Mutating a minibinder against a DUF4369 protein

The target was the DUF4369 domain-containing protein from Prevotella micans.

Target sequence: MKLLPLLALVLLIASCSSRPTFRIEGAVLPGIREGQTIYLVPEQNANRSNVDSTIVKNGRFHFEGDTERVSIIRLPIMNRLDAQELLVVTEPGVINATIGKTSSVGGTPQNRIMAQWQDAIIKRNLVASHFMNERRKGFPGRDSIRLKTILDSTQQASTELTKQIISKNRGTTIANFLNRLTGL

Starting binder sequence: MSFSLSKKGLKKLSKKFARQPKKAIEAYDTDTLDWIIYSSEAFIALLKLQMLGFSDEELEEIYEKYKD

All binding outcomes here were judged from predicted structures, so structures and outcomes alike were computed, not measured.

The first mutant changed binder aspartate 31 to leucine and phenylalanine 43 to glutamine. Asp31, in a loop, had formed a salt bridge with target Arg48, while Phe43, on helix 2, lay against target Ile72, Glu85 and Leu87. With these mutations, predicted engagement was greatly impaired, and the starting design remained the parent. Leu31 found no steady partner, Gln43 met target Arg74 and hydrogen-bonded to Glu85, and the binder shifted. Losing a charge pair, a nonpolar anchor or both probably explained the drop.

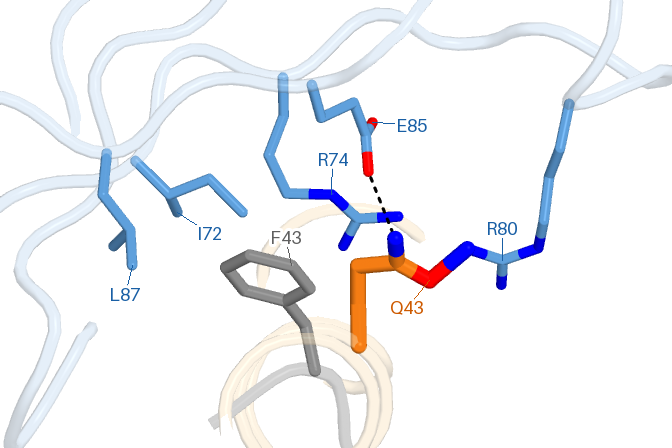
Phenylalanine 43 to glutamine, with the old side chain gray, the new one orange, and target Ile72, Arg74, Arg80, Glu85 and Leu87 blue. Here and below, any dashes link polar atoms that lie close in one sampled model; the text follows the consensus of the predictions, so the two can differ.

On binder helix 2, tryptophan 35 to isoleucine was paired with serine 39 to glutamine. Trp35 had rested on target Pro76, and Ser39 had hydrogen-bonded to target Arg74. Binding was expected to be on par with that of the parent, which was kept. Both new residues touched target Ile77, and Gln39 held Arg74 through a backbone hydrogen bond, suggesting an even trade.

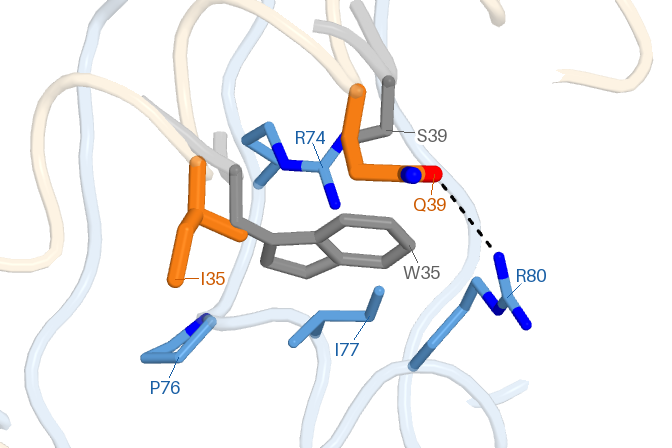
Tryptophan 35 to isoleucine and serine 39 to glutamine, beside target Arg74, Pro76, Ile77 and Arg80.

Next came isoleucine 36 to phenylalanine on helix 2 and glutamate 58 to asparagine on helix 3. Ile36 had nestled among target Tyr39, Arg74 and Pro76, while Glu58 grazed target Met132. The pair hurt predicted binding badly. Asn58 stayed marginal, and Phe36 reached target Val41 and Leu75 but left Pro76. Binder Ile37, Ser40 and Phe43 all lost contacts, so the larger ring may have disturbed the seating of the helix.

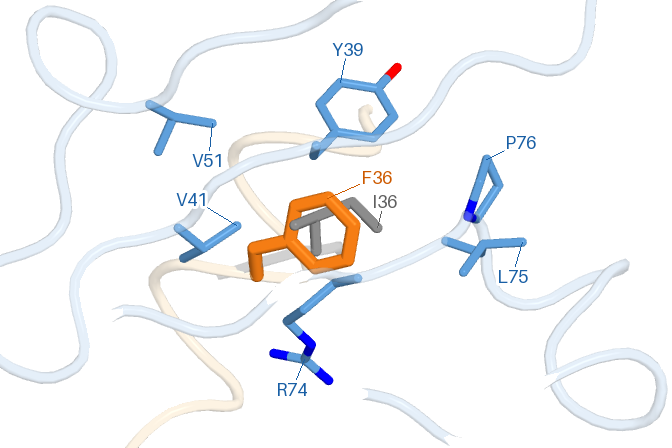
Isoleucine 36 to phenylalanine, among target Tyr39, Val41, Arg74, Leu75 and Pro76.

Another helix 2 mutant changed serine 39 to histidine and leucine 47 to glutamate. Ser39 had bonded to target Arg74, and Leu47 had leaned on target Leu181. When binding was modelled, these mutations weakened it. His39 kept a hydrogen bond to Arg74, but Glu47 made no lasting contact. The likelier cause was position 47, since a carboxylate is a poor partner for leucine.

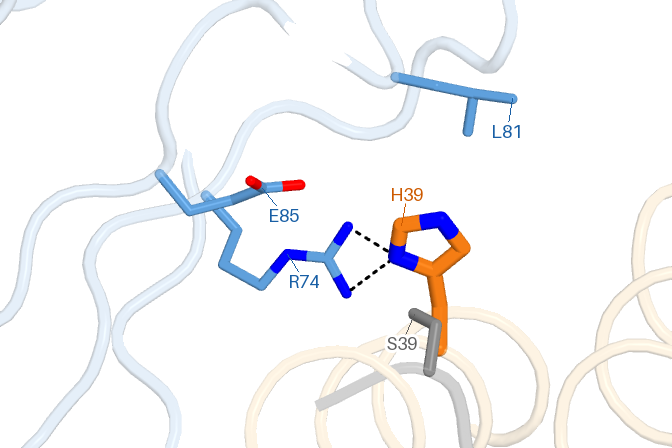
Serine 39 to histidine, near target Arg74, Leu81 and Glu85.

Aspartate 31 to tryptophan, isoleucine 37 to tyrosine and lysine 48 to phenylalanine were made together. Binder Asp31 had paired with target Arg48; on helix 2, Ile37 had touched target Ala46, Asn47 and Val51, and Lys48 target Leu181. Bearing these mutations, the binder was predicted to bind far less strongly. It could not be placed reliably, leaving its new contacts unknown. Crowding by the rings and loss of the salt bridge were both plausible causes.

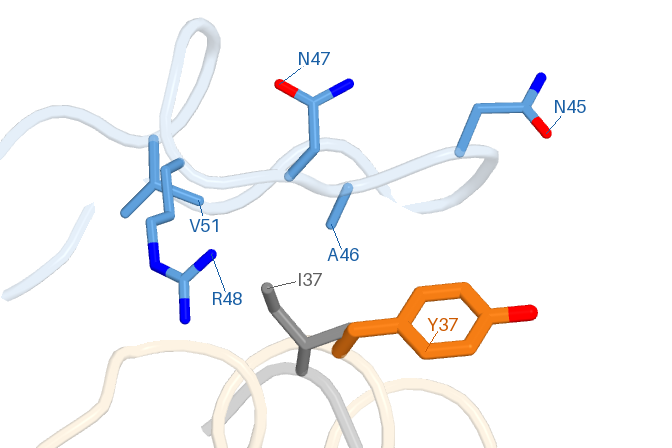
Isoleucine 37 to tyrosine, with target Ala46, Asn47, Arg48 and Val51.

In the loop after binder helix 2, glycine 53 to leucine accompanied phenylalanine 54 to leucine. Gly53 had only brushed target Arg124, and Phe54 had no steady target partner. In the predictions, this mutant bound much less strongly than the parent. Leu53 reached target Gln155, Leu54 stayed out of contact, and the binder moved on the target. The loop may have needed glycine's flexibility, or the fold the phenylalanine, but the contacts did not settle this.

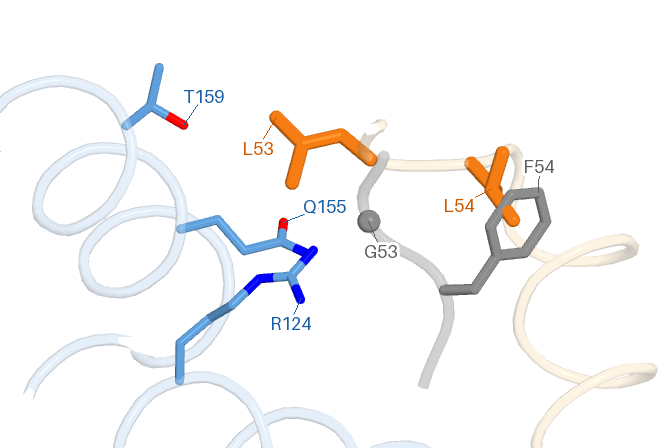
Glycine 53 to leucine and phenylalanine 54 to leucine, with target Arg124, Gln155 and Thr159.

The next mutant changed threonine 32 to glutamate, at the start of helix 2, and glutamate 58 to methionine. The old residues had skimmed target Tyr39 and Met132, respectively. With these mutations, predicted engagement was enhanced, and the mutant became the parent. Glu32 hydrogen-bonded to target Tyr39 and lay against it and Pro76, whereas Met58 had no stable contact. Glutamate's longer reach and ability to accept a hydrogen bond probably helped, though it was not tested alone.

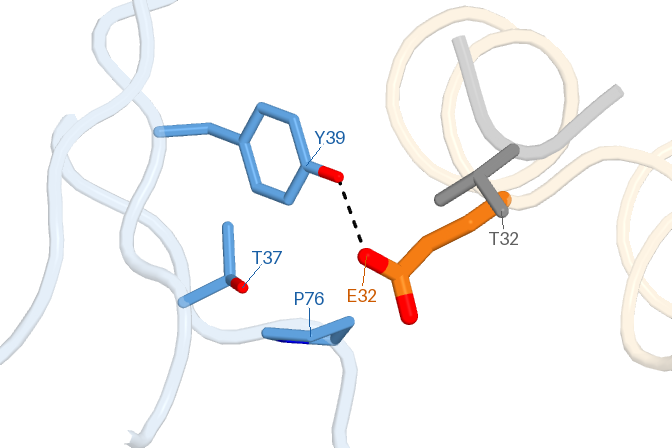
Threonine 32 to glutamate, beside target Thr37, Tyr39 and Pro76.

Phenylalanine 3 to glycine, aspartate 31 to glutamate and phenylalanine 43 to asparagine followed. Phe3, in the binder's opening loop, had grazed target Gly183, Asp31 had paired with target Arg48, and Phe43 had covered target Ile72, Glu85 and Leu87. Binding was expected to be far weaker than the parent's. Neither Gly3 nor Glu31 held a contact, although glutamate preserved the charge. Asn43 hydrogen-bonded to target Arg80 and Glu85, but these bonds apparently could not offset the lost packing and salt bridge.

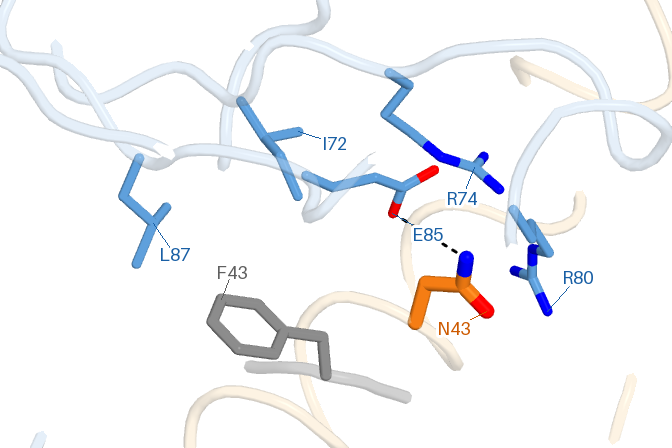
Phenylalanine 43 to asparagine, with target Ile72, Arg80, Glu85 and Leu87.

Then came leucine 33 to aspartate, serine 40 to glutamate and methionine 51 to threonine, all on helix 2. Leu33 had touched target Tyr39, Arg48 and Val51; Ser40, target Val41; and Met51, target Trp117, Ile121, Leu181 and Thr182. Together they hurt predicted binding severely. Asp33 formed a salt bridge with target Arg48, Glu40 bonded to the backbone of target Gln44, and Thr51 made a backbone hydrogen bond with target Arg124. The binder shifted, perhaps because nonpolar contacts were lost at both ends of the helix while Glu40 sat against the like-charged target Glu43.

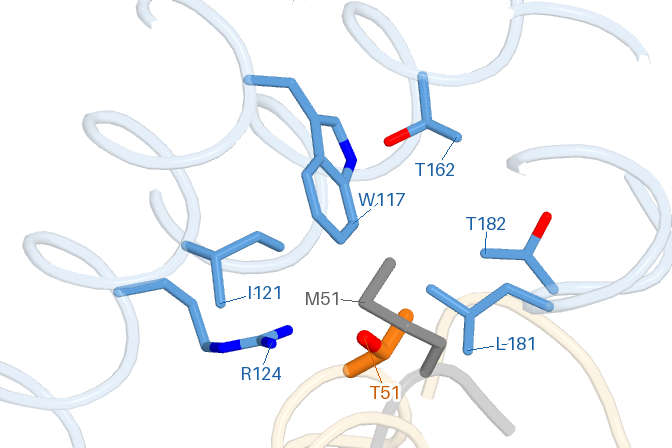
Methionine 51 to threonine, among target Trp117, Ile121, Arg124, Leu181 and Thr182.

Tryptophan 35 to tyrosine was combined with methionine 58 to glutamate, which restored the starting residue. Trp35 had lain along target Leu75, Pro76 and Ile77, while Met58 lacked a steady partner. When binding was modelled, the pair helped, and both were carried forward. Tyr35 touched target Pro76 and Met78 and hydrogen-bonded to the backbone of Ile77; Glu58 made no firm contact. The smaller ring may have fitted this target loop better, as binder Ile25 also reached Met78.

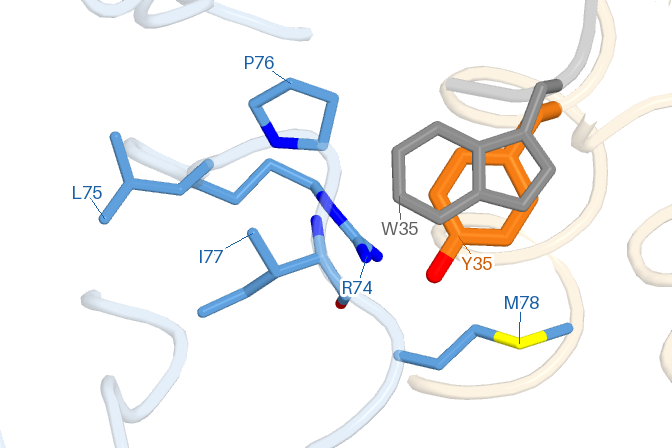
Tryptophan 35 to tyrosine, along target Leu75, Pro76, Ile77 and Met78.

The new parent received isoleucine 37 to glycine and phenylalanine 43 to leucine. Ile37 had fitted against target Ala46, Asn47, Arg48 and Val51, and Phe43 against target Ile72, Glu85 and Leu87. Bearing both mutations, the binder was predicted to bind far less strongly. No dependable arrangement of the complex emerged. Both changes removed nonpolar bulk, and glycine may also have loosened the helix.

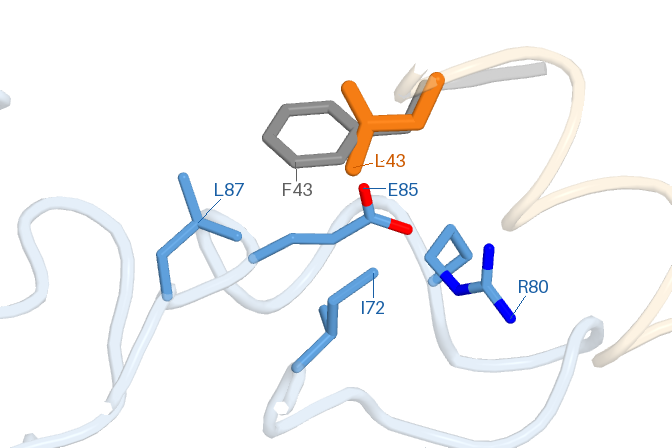
Phenylalanine 43 to leucine, with target Ile72, Arg80, Glu85 and Leu87.

Another mutant carried isoleucine 37 to serine and leucine 47 to glutamate. Ile37 had occupied the same target loop around Ala46, and Leu47 had met target Trp117 and Leu181. In the predictions, this mutant bound much more weakly than the parent. Its placement was too uncertain to read contacts from, but polar side chains probably served poorly where two hydrophobic ones had gripped the target.

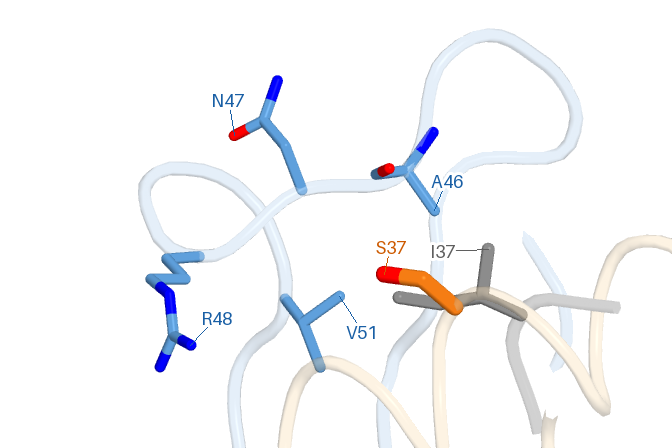
Isoleucine 37 to serine, with target Ala46, Asn47, Arg48 and Val51.

Proline 21 to glutamine, on helix 1, joined tyrosine 35 to phenylalanine and leucine 46 to glycine, on helix 2. Only Tyr35 had steadily engaged the target, at Pro76, Met78 and the Ile77 backbone. With these mutations, predicted engagement was enhanced, and all three passed into the parent. Phe35 lost the hydrogen bond but lay against all three target residues, and binder Gln50 gained a hydrogen bond to target Asn125. A plain ring may have suited this nonpolar loop, and removing proline may have steadied helix 1, but the effects were not separated.

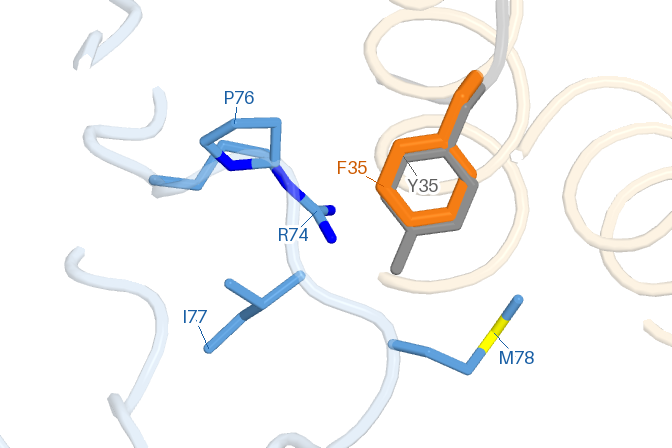
Tyrosine 35 to phenylalanine, beside target Arg74, Pro76, Ile77 and Met78.

Glutamate 32 to isoleucine was then paired with leucine 33 to glutamate. Glu32 had bonded to target Tyr39 and touched Pro76, and Leu33 had rested on target Arg48 and Val51. Binding was expected to match that of the parent, which stayed. Ile32 kept only the Pro76 contact, while Glu33 formed a salt bridge with Arg48. The new charge pair may have balanced the lost hydrogen bond.

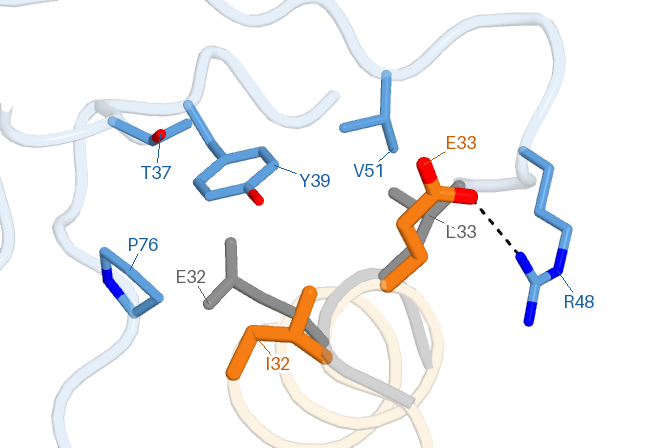
Glutamate 32 to isoleucine and leucine 33 to glutamate, with target Tyr39, Arg48, Val51 and Pro76.

Next were phenylalanine 3 to asparagine and, on helix 2, glutamate 41 to methionine. Phe3 had lain on target Thr182, and Glu41 had just reached target Ala46. The pair left predicted binding about the same and was not kept. Asn3 lost its contact, Met41 stayed peripheral, and binder Ser39 and Ser40 each gave up a hydrogen bond to target Arg74. Neither mutated position seemed to contribute much.

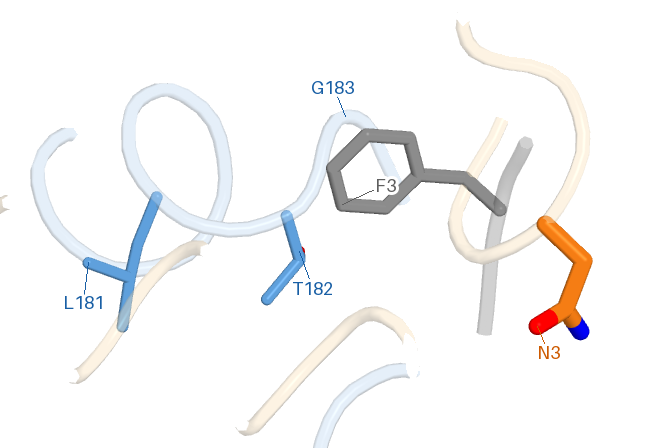
Phenylalanine 3 to asparagine, near target Leu181, Thr182 and Gly183.

Phenylalanine 3 to asparagine recurred, now with methionine 51 to aspartate. Both old residues had touched target Thr182, and Met51 also target Trp117, Ile121 and Leu181. When binding was modelled, the pair neither helped nor hurt, and the parent stood. Asn3 only skimmed the target, while Asp51 kept Thr182 and formed a salt bridge with target Arg124. That neighbouring positive charge probably compensated for the lost hydrophobic contacts.

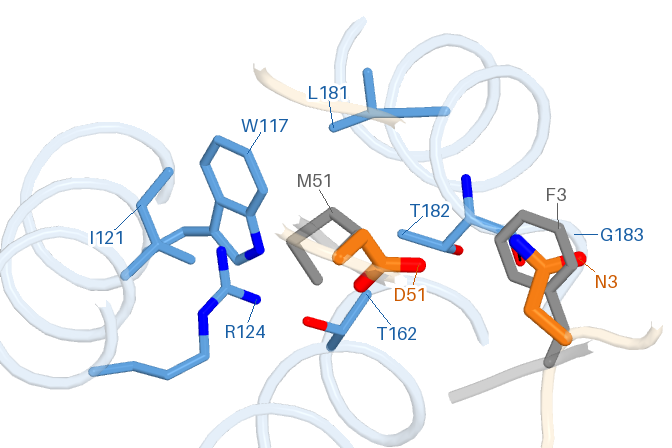
Methionine 51 to aspartate and phenylalanine 3 to asparagine, with target Trp117, Ile121, Arg124, Leu181 and Thr182.

On helix 2, isoleucine 44 to methionine accompanied glutamine 50 to asparagine. Ile44 had contacted target Glu43 and Ile72, and Gln50 had hydrogen-bonded to target Arg124 and Asn125. Bearing these mutations, the binder was predicted to bind with similar strength, and neither was adopted. Met44 kept its partners and added target Phe177, while Asn50 preserved the hydrogen bonds. Similar chemistry apparently did similar work.

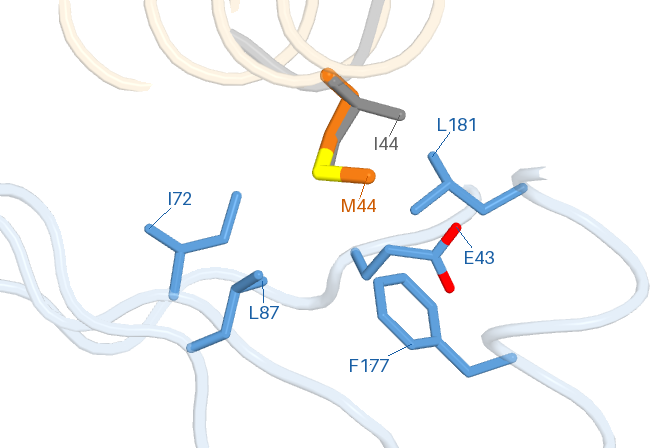
Isoleucine 44 to methionine, among target Glu43, Ile72, Leu87, Phe177 and Leu181.

Serine 40 to asparagine was combined with leucine 47 to threonine. Ser40 had touched target Val41 and bonded to Arg74, and Leu47 had met target Trp117 and Leu181. In the predictions, this mutant bound about as strongly as the parent, which was retained. Asn40 contacted target Val41, Ile72 and Arg74 and bonded to the Pro42 backbone, while Thr47 kept only Leu181. Gains at position 40 may have offset packing lost elsewhere.

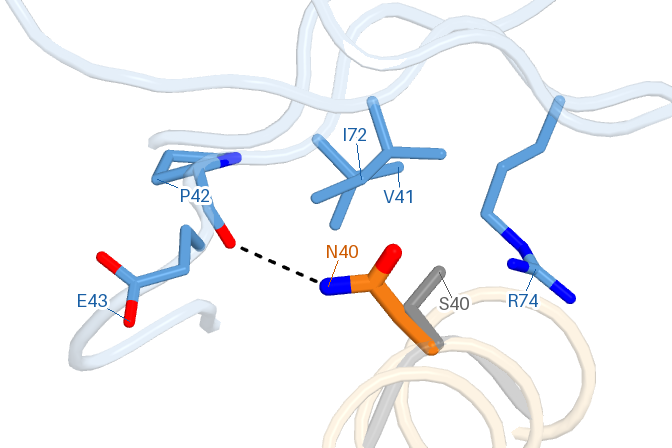
Serine 40 to asparagine, with target Val41, Pro42, Glu43, Ile72 and Arg74.

The best design overall differed from the start by proline 21 to glutamine, threonine 32 to glutamate, tryptophan 35 to phenylalanine and leucine 46 to glycine, and its predicted binding was far stronger.

Final binder sequence: MSFSLSKKGLKKLSKKFARQQKKAIEAYDTDELDFIIYSSEAFIAGLKLQMLGFSDEELEEIYEKYKD

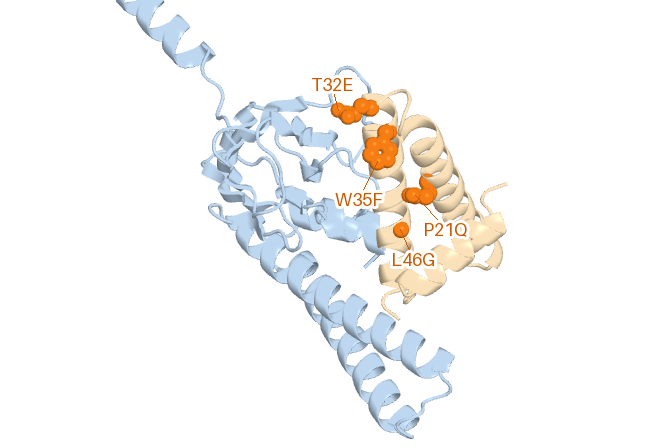
The final complex, with the target pale blue, the binder pale orange and the side chains that differ from the start as orange spheres.

The predictions favored a binder that laid the largely nonpolar face of helix 2 across this target. Its main supports appeared to be Ile36 against target Tyr39 and Pro76, Ile37 against target Ala46 and Val51, aromatic Phe43 over target Ile72 and Leu87, and an uncharged residue at 47 beside target Leu181. Around these, they favored aspartates at 31 and 34 facing target Arg48, glutamate at 32 reaching target Tyr39, and a single aromatic ring at 35 along target Pro76 to Met78. Acidic residues were tolerated at binder positions 33 and 51 in some combinations, where a target arginine was within reach, as was serine or asparagine at 40.

The predictions disfavored mutants that replaced binder Asp31, Ile37 or Phe43, enlarged Ile36, put glutamate at 40 or 47, or altered the loop at Gly53 and Phe54. Because every mutant combined several changes, these preferences for single positions remained inferences.